The target was an MmcQ/YjbR family DNA-binding protein from Iodobacter: MDIEATKNYCRSLAGASEKVFAAPANIHVFYVGDKQFAWFKTSQPEQGRLSIRSAAERFLELTDQEGIKPARYMQRFHWISISDLTSKESGFIRMLIDESYQKAFSNLTKKTQKNIKPVNS

The starting binder was a nanobody (VHH) of 117 residues: QVQLVESGGGLVQAGDSLRLSCAASGRTVRFVAMGWFRQAPGKERERVASIGVYEDTTDYADSVKGRFTISRDNAKRTLYLQMNTLKPEDTAVYYCAAMNEYFEFYWGQGTQVTVSS

Backbone model:
């Protein structure tokens, strides 16, 4: 999936916000409420590398796939990194982002959930 | 609330070794990564080495690979940098850094390392 198209997909999600952290982190983070659901590496090597949160039970399955590895420093929290985003099917990438978003959303307070999704809270 | 305090800097000759230490205090912040950065006069601060808190994954700048070793002591919340085969180009202020799960960095005051030829 194209890197900028993937960022635009993250922006389109209900209640999404974003922040760029300069050096030394060099990361572009997407949030729902105060919870992170996606990061993009902004520096080389692997500029544009996507990291998302996986379910604990999917972590080993996903990190066994080519081009998917545990996110650096965040393995304990079951974050995964996709090293070459452009080599992956867009439907697969959107599905992974949706799962990470839903996990972050589910960790918000019920009040915050209703504020973001008043029909579906 | 978090303090990082570096020690172990000094003046040495090329080929010498030094060991830097960084003590972390403060109980309310959990770090996911720690590292050493350096800044030479007129240059930008650069990463030297980093280590993961939970998985102990290490990473090094190319200029220091094979010469420097990062390590930590979890019980004492202390970070180390063993610097072997020092070169004049290693001369810089060395900073301890830690990062939390929100990508916020915490910095020490820095310690001077000077390597004479």
């Amino acid at each position: 999936m194209d890197i900028e198209a993937t960022k635009n997909y993250c922006r389109s999600l209900a209640g999404a916000s974003e922040k760029v952290f300069a050096a030394p982190a060099n990361i572009h983070v997407f949030y729902v409420g105060d919870k992170q659901f996606a990061w993009f590496k902004t520096s080389q090597p692997e500029q544009g590398r996507l990291s998302i949160r996986s379910a604990a039970e999917r972590f080993l399955e996903l990190t066994d796939q080519e081009g998917i590895k545990p996110a650096r420093y965040m393995q304990r929290f079951h974050w995964i990194s996709i090293s070459d985003l452009t080599s992956k099917e867009s439907g697969f990438i959107r599905m992974l982002i949706d799962e990470s978003y839903q996990k972050a959303f589910s960790n918000l307070t019920k009040k915050t959930q209703k504020n973001i999704k008043p029909v579906n809270s | 609330q978090v303090q990082l305090v570096e020690s172990g800097g000094g003046l040495v000759q090329a080929g010498d070794s030094l060991r830097l230490s960084c003590a972390a205090s403060g109980r309310t912040v959990r770090f996911v990564a720690m590292g050493w950065f350096r800044q030479a006069p007129g240059k930008e601060r650069e990463r030297v080495a980093s280590i993961g808190v939970y998985e102990d994954t290490t990473d090094y700048a190319d200029s220091v690979k094979g010469r420097f070793t990062i390590s930590r002591d979890n019980a004492k919340r202390t970070l180390y940098l063993q610097m072997n085969t020092l070169k004049p180009e290693d001369t810089a202020v060395y900073y301890c850094a830690a990062m939390n799960e929100y990508f916020e960095f915490y910095w020490g005051q820095g310690t001077q390392v000077t390597v004479s030829s």

The site combined target strand residues F21, I27, V29, Q36, W39 and R53 with two target loops, one carrying P24 and A25 and the other running from R72 to F77. In the starting complex, the binder's CDR3 set F103 against the largely hydrophobic strands, while F105 and the framework residues F37 and W107 gathered around target P24. CDR1 and CDR2 met the R72 to F77 loop, mostly around target Y73.

All structures and effects on binding described here were computed, not measured. Residues are numbered sequentially along each chain, without an antibody numbering scheme. Each variant was made from, and compared with, the best design up to that point, called the parent sequence.

G52V, in CDR2, sent computed binding sharply down. The glycine had only grazed target Y73, and with valine the model could not place the binder with confidence. A branched side chain may not fit where glycine sat so close to the target, or it may distort CDR2, but there was no reliable structure to distinguish these explanations.

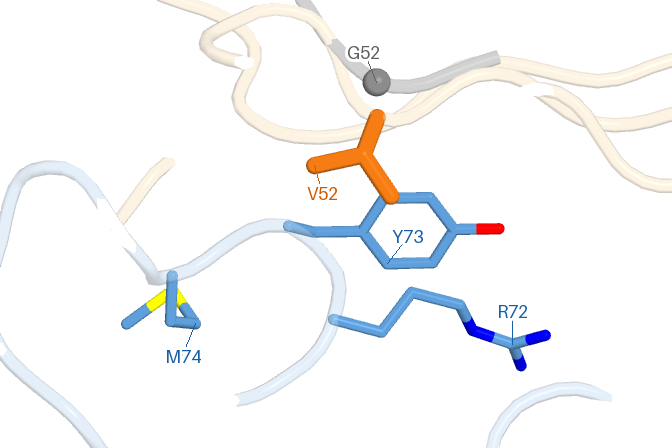
G52V is laid onto the parent's pose near target R72, Y73 and M74, with the old side chain in gray, the new one in orange and target residues in blue. The close-ups each come from a single predicted structure, whose polar contacts are dashed; a bond that most other predictions lack is treated as absent in the text.

Y54M+F103L, spanning CDR2 and CDR3, made the nanobody much less likely to bind, by the model. Binder Y54 had rested against target R76 and F77, and binder F103 against target F21, I27, V29, Q36 and W39. With both rings replaced by nonaromatic side chains, no dependable binding arrangement emerged. This variant alone could not apportion the loss between them.

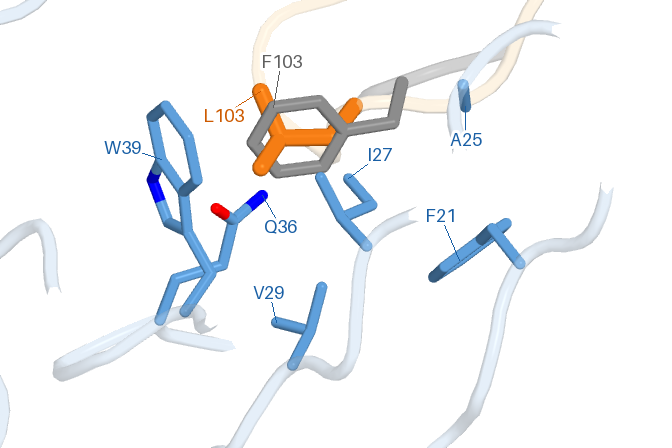
The F103L substitution is shown with target F21, I27, V29, Q36 and W39.

With E55I, in CDR2, computed binding went down. The glutamate had lain against target Y73 and hydrogen-bonded to its backbone. Isoleucine touched target Q75 instead, and binder V32 also lost contact with Y73. A hydrocarbon side chain cannot accept a hydrogen bond, so the cost plausibly came from losing a polar link to this loop.

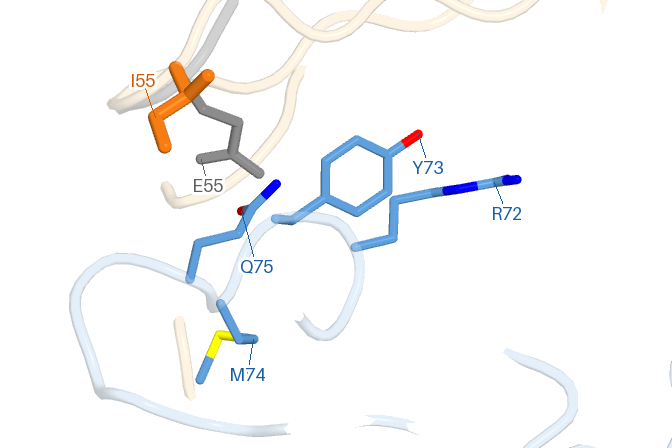
E55I is shown beside target R72, Y73, M74 and Q75.

F103V, in CDR3, lowered computed binding. Phenylalanine had reached across the target strands from F21 to W39, whereas the valine variant had no trustworthy placement. Valine is hydrophobic too, but it was probably too short to cover the same surface.

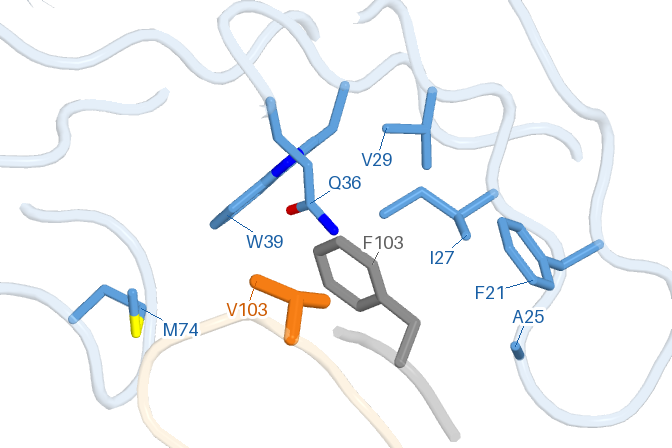
F103V is shown among target F21, I27, V29 and W39.

N100T, in CDR3, raised computed binding, and the variant became the parent sequence. Neither asparagine nor threonine kept up any contact with the target. Elsewhere, binder E55 gave up its hydrogen bond to the target Y73 backbone and came to lie against Q75, while binder F103 lost touch with target Q36. These shifts did not clearly explain the gain, which may have come from a change in the shape of CDR3.

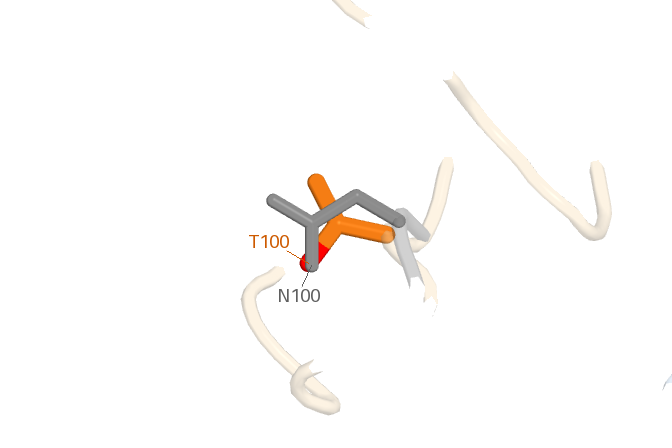
N100T is shown with no target residue near enough to be drawn.

E55D+D56G, at adjacent CDR2 positions, made binding more likely by the model, and both substitutions were carried forward. In the parent sequence, E55 hydrogen-bonded to the backbone of target Q75 and R76. The shorter aspartate bonded to the backbone of Y73 instead and still lay against Q75. Position 56 had no lasting target contact as either residue. A shorter acid may have suited the loop, or glycine may have let CDR2 turn more easily, but neither substitution was tested alone.

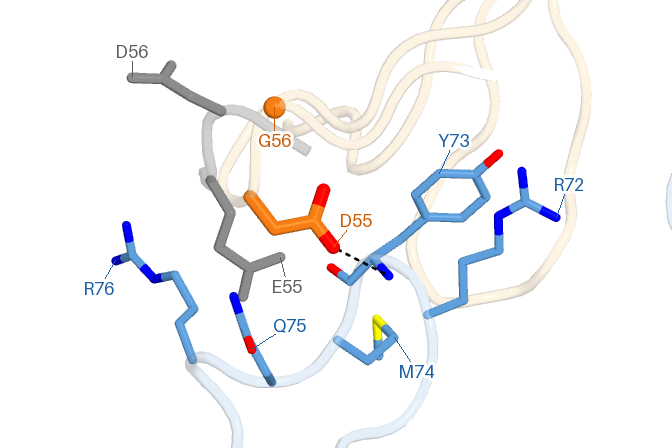
E55D+D56G is shown along the target loop from R72 to R76.

After F103M, in CDR3, computed binding fell steeply. The parent's ring touched target F21, I27, V29 and W39, while the methionine variant gave no reliable complex. Methionine is long and hydrophobic, but it is flexible and has no flat face, which suggested that shape mattered here as well as hydrophobicity.

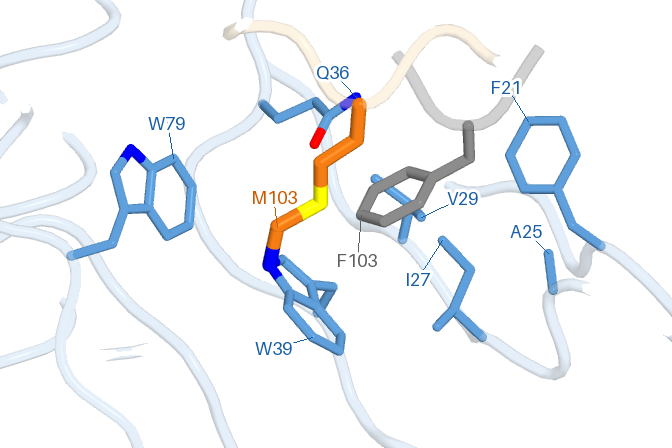
F103M is shown with target F21, I27, V29, W39 and W79.

F103Y+F105S, both in CDR3, left the nanobody far less likely to bind, by the model. Binder F103 had covered the target strands and F105 had leaned on target P24 and A25, but the variant's position on the target was uncertain. Tyrosine added a hydroxyl at a nonpolar patch, and serine removed a ring of the kind that packs well against proline. Either could have contributed.

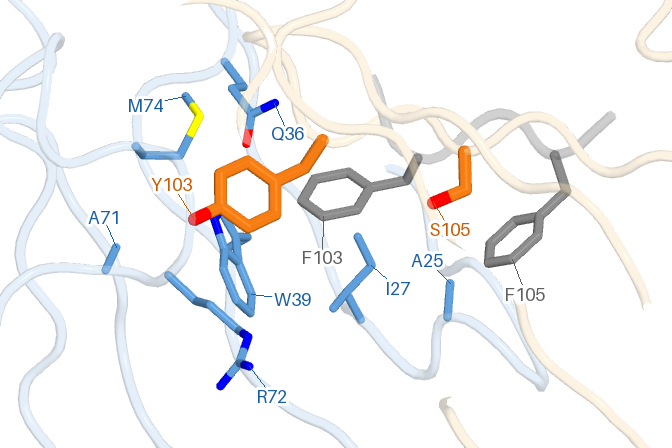
F103Y+F105S is shown with target residues including A25, I27, Q36 and W39.

D59Y, in CDR2, brought a large drop in computed binding. Aspartate had lain against target R72 and formed a salt bridge with it, whereas tyrosine merely brushed the arginine. Aromatic rings can pair favorably with arginine, but this one apparently offered little to replace the lost charge pair.

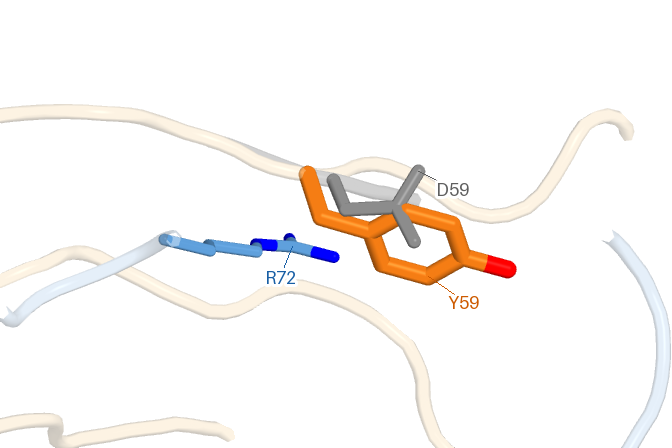
D59Y is shown next to target R72.

With E101R, in CDR3, computed binding went up, and the substitution joined the parent sequence. Both residues touched target M74 and hydrogen-bonded through their own backbone to target Q36, but arginine also reached target F77. Its long side chain and flat, charged end suit packing against an aromatic ring, which may explain the gain. It also placed a positive charge near target R53, so a simple reading of charges would have pointed the opposite way.

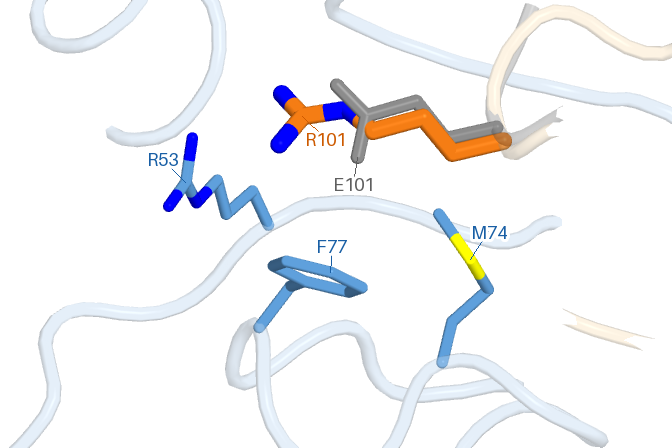
E101R is shown with target R53, M74 and F77.

Y54L, in CDR2, made the nanobody less likely to bind, by the model. Tyrosine had contacted both R76 and F77 of the target, while leucine kept only R76. The broader aromatic side chain seemed better able to span these neighbors.

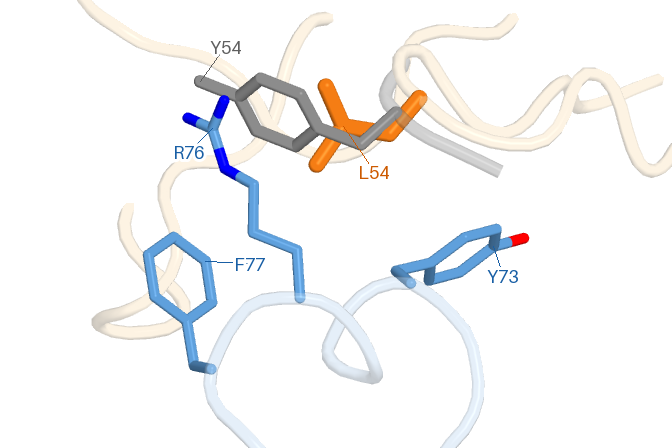
Y54L is shown near target Y73, R76 and F77.

F103L, this time on its own, cut computed binding sharply. Phenylalanine had touched target F21, A25, I27, V29 and W39, but leucine reached only Q36 and W39. The effects spread through CDR3: the backbone hydrogen bond to target Q36 passed from binder R101 to Y102, and binder F105 came away from target P24. A new contact between binder V32 and target F77 evidently did not compensate. The ring at 103 thus appeared both to cover the hydrophobic patch and to position the surrounding loop.

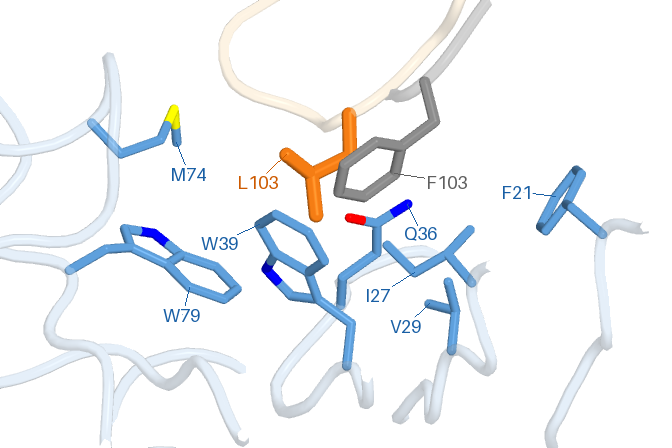
F103L is shown among target F21, I27, V29, Q36 and W39.

D59E, in CDR2, left computed binding about where it was, and the parent sequence kept its aspartate. Glutamate preserved both the packing and the salt bridge with target R72. Taken with D59Y, this suggested that negative charge mattered more here than exact side-chain length.

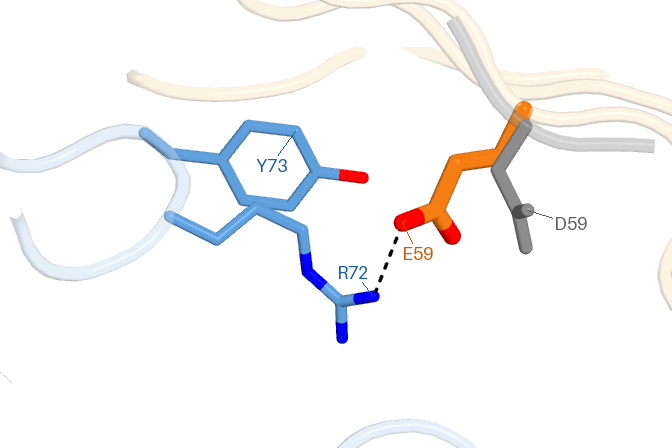
D59E is shown beside target R72 and Y73.

R30F, in CDR1, made no appreciable difference to computed binding and was not retained. Neither residue engaged the target consistently, which probably explains why so large a chemical change was tolerated. Binder F103 lost its contact with target A25 at no evident cost.

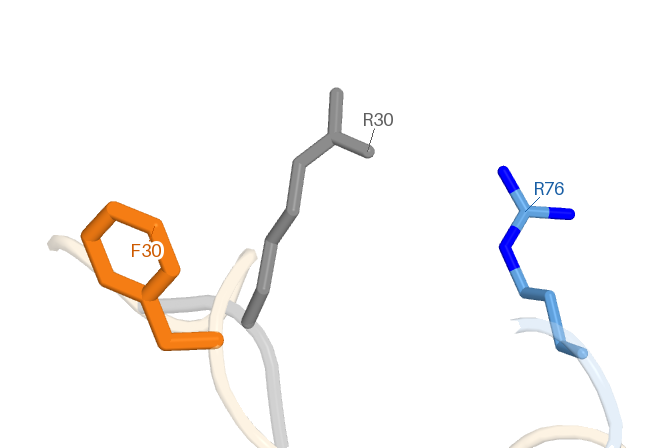
R30F is shown with target R76.

With F103Y alone, the nanobody was much less likely to bind, by the model. Tyrosine touched target I27, Q36 and W39 and hydrogen-bonded to W39, but the contacts with F21, A25 and V29 disappeared. So did the backbone hydrogen bond from binder R101 to target Q36. Accommodating the hydroxyl seemingly drew the ring off the nonpolar patch, an example of how a new hydrogen bond can accompany a poorer overall fit.

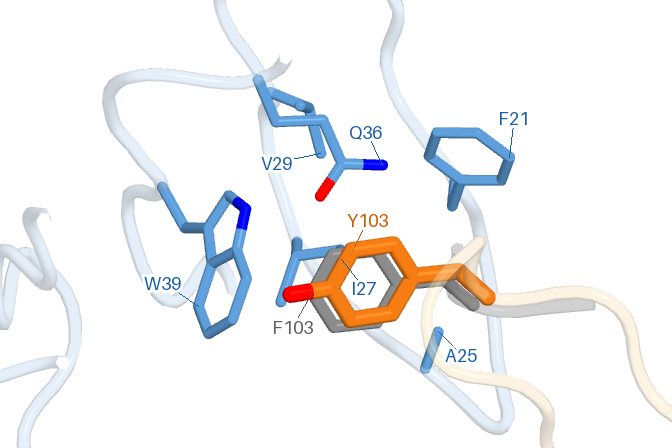
F103Y is shown with target F21, A25, I27, V29, Q36 and W39.

Computed binding held roughly steady with T57E, in CDR2, and the parent sequence stayed as it was. Threonine had made only glancing contact with target R72 and Y73, and glutamate formed no persistent contact. Placing an acid near the arginine was not enough to create a salt bridge.

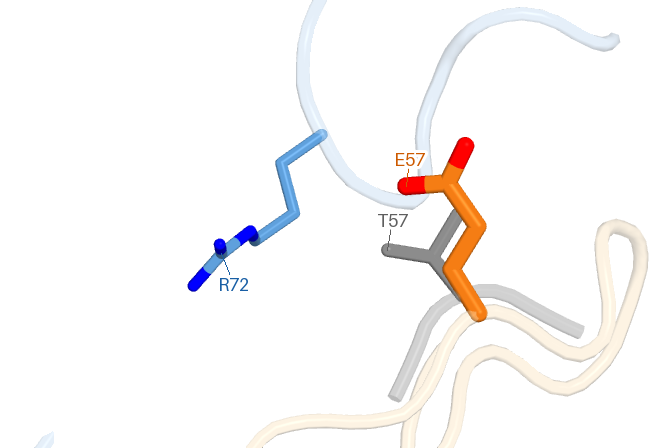
T57E is shown near target R72.

S50T, in CDR2, left the nanobody about as likely to bind, by the model, and was not carried forward. Serine and threonine each hydrogen-bonded to target Y73. The shared hydroxyl presumably did the same job in both, with room for the extra methyl group.

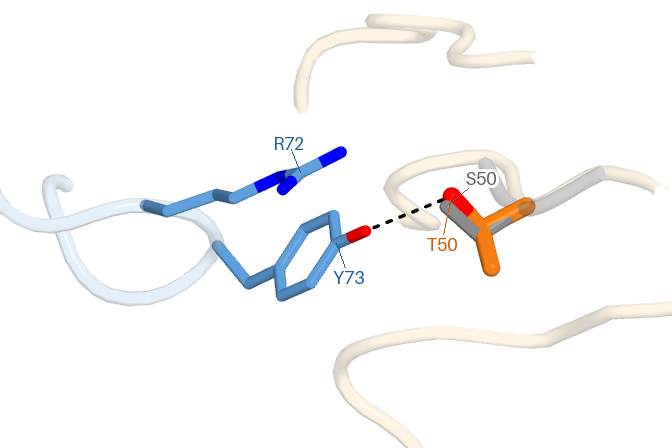
S50T is shown beside target R72 and Y73.

A33S, in CDR1, moved computed binding down, so alanine stayed. Both residues sat against target Y73, and the contacts therefore did not explain the difference. One possibility is that a hydroxyl was unfavorable in a spot where a plain methyl group had met the tyrosine.

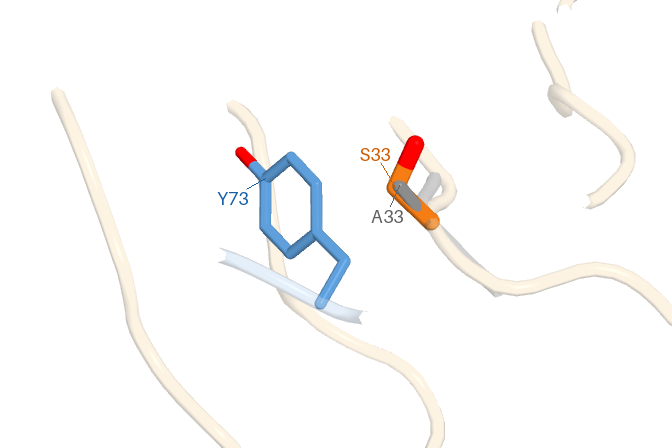
A33S is shown with target Y73.

The best design carried E55D+D56G+N100T+E101R: QVQLVESGGGLVQAGDSLRLSCAASGRTVRFVAMGWFRQAPGKERERVASIGVYDGTTDYADSVKGRFTISRDNAKRTLYLQMNTLKPEDTAVYYCAAMTRYFEFYWGQGTQVTVSS

Its computed binding was far above that of the starting nanobody, and its interface was predicted with confidence.

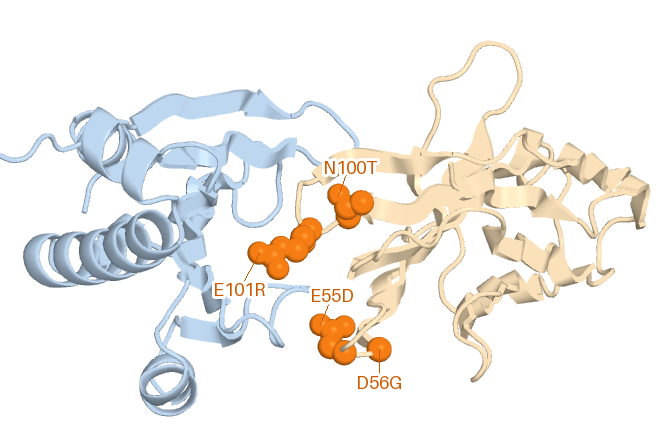
The whole final complex is shown with the target in pale blue, the binder in pale orange and the side chains that differ from the start as orange spheres.

Against this target, the predictions most clearly favored phenylalanine at binder position 103, lying across target F21, A25, I27, V29 and W39. Valine, leucine, methionine and even tyrosine all lowered computed binding. Nearby, binder F37, F105 and W107 surrounded target P24, although their individual contributions were not isolated. Arginine was preferred to glutamate at binder position 101, where it reached target M74 and F77.

Along the target's R72 to F77 loop, the predictions favored a binder with alanine at 33 and a small hydroxyl-bearing residue at 50 against Y73, tyrosine at 54 across R76 and F77, an acid at 55 to hydrogen-bond to the backbone, and either acid at 59 to pair with R72. Away from direct contact, they favored threonine at 100, and glycine at 56 in combination with D55. The changes to avoid, by the model, were replacing F103, putting a branched residue in place of G52, trading Y54 or the acid at 55 for an aliphatic side chain, making position 33 polar, and giving up the negative charge at 59.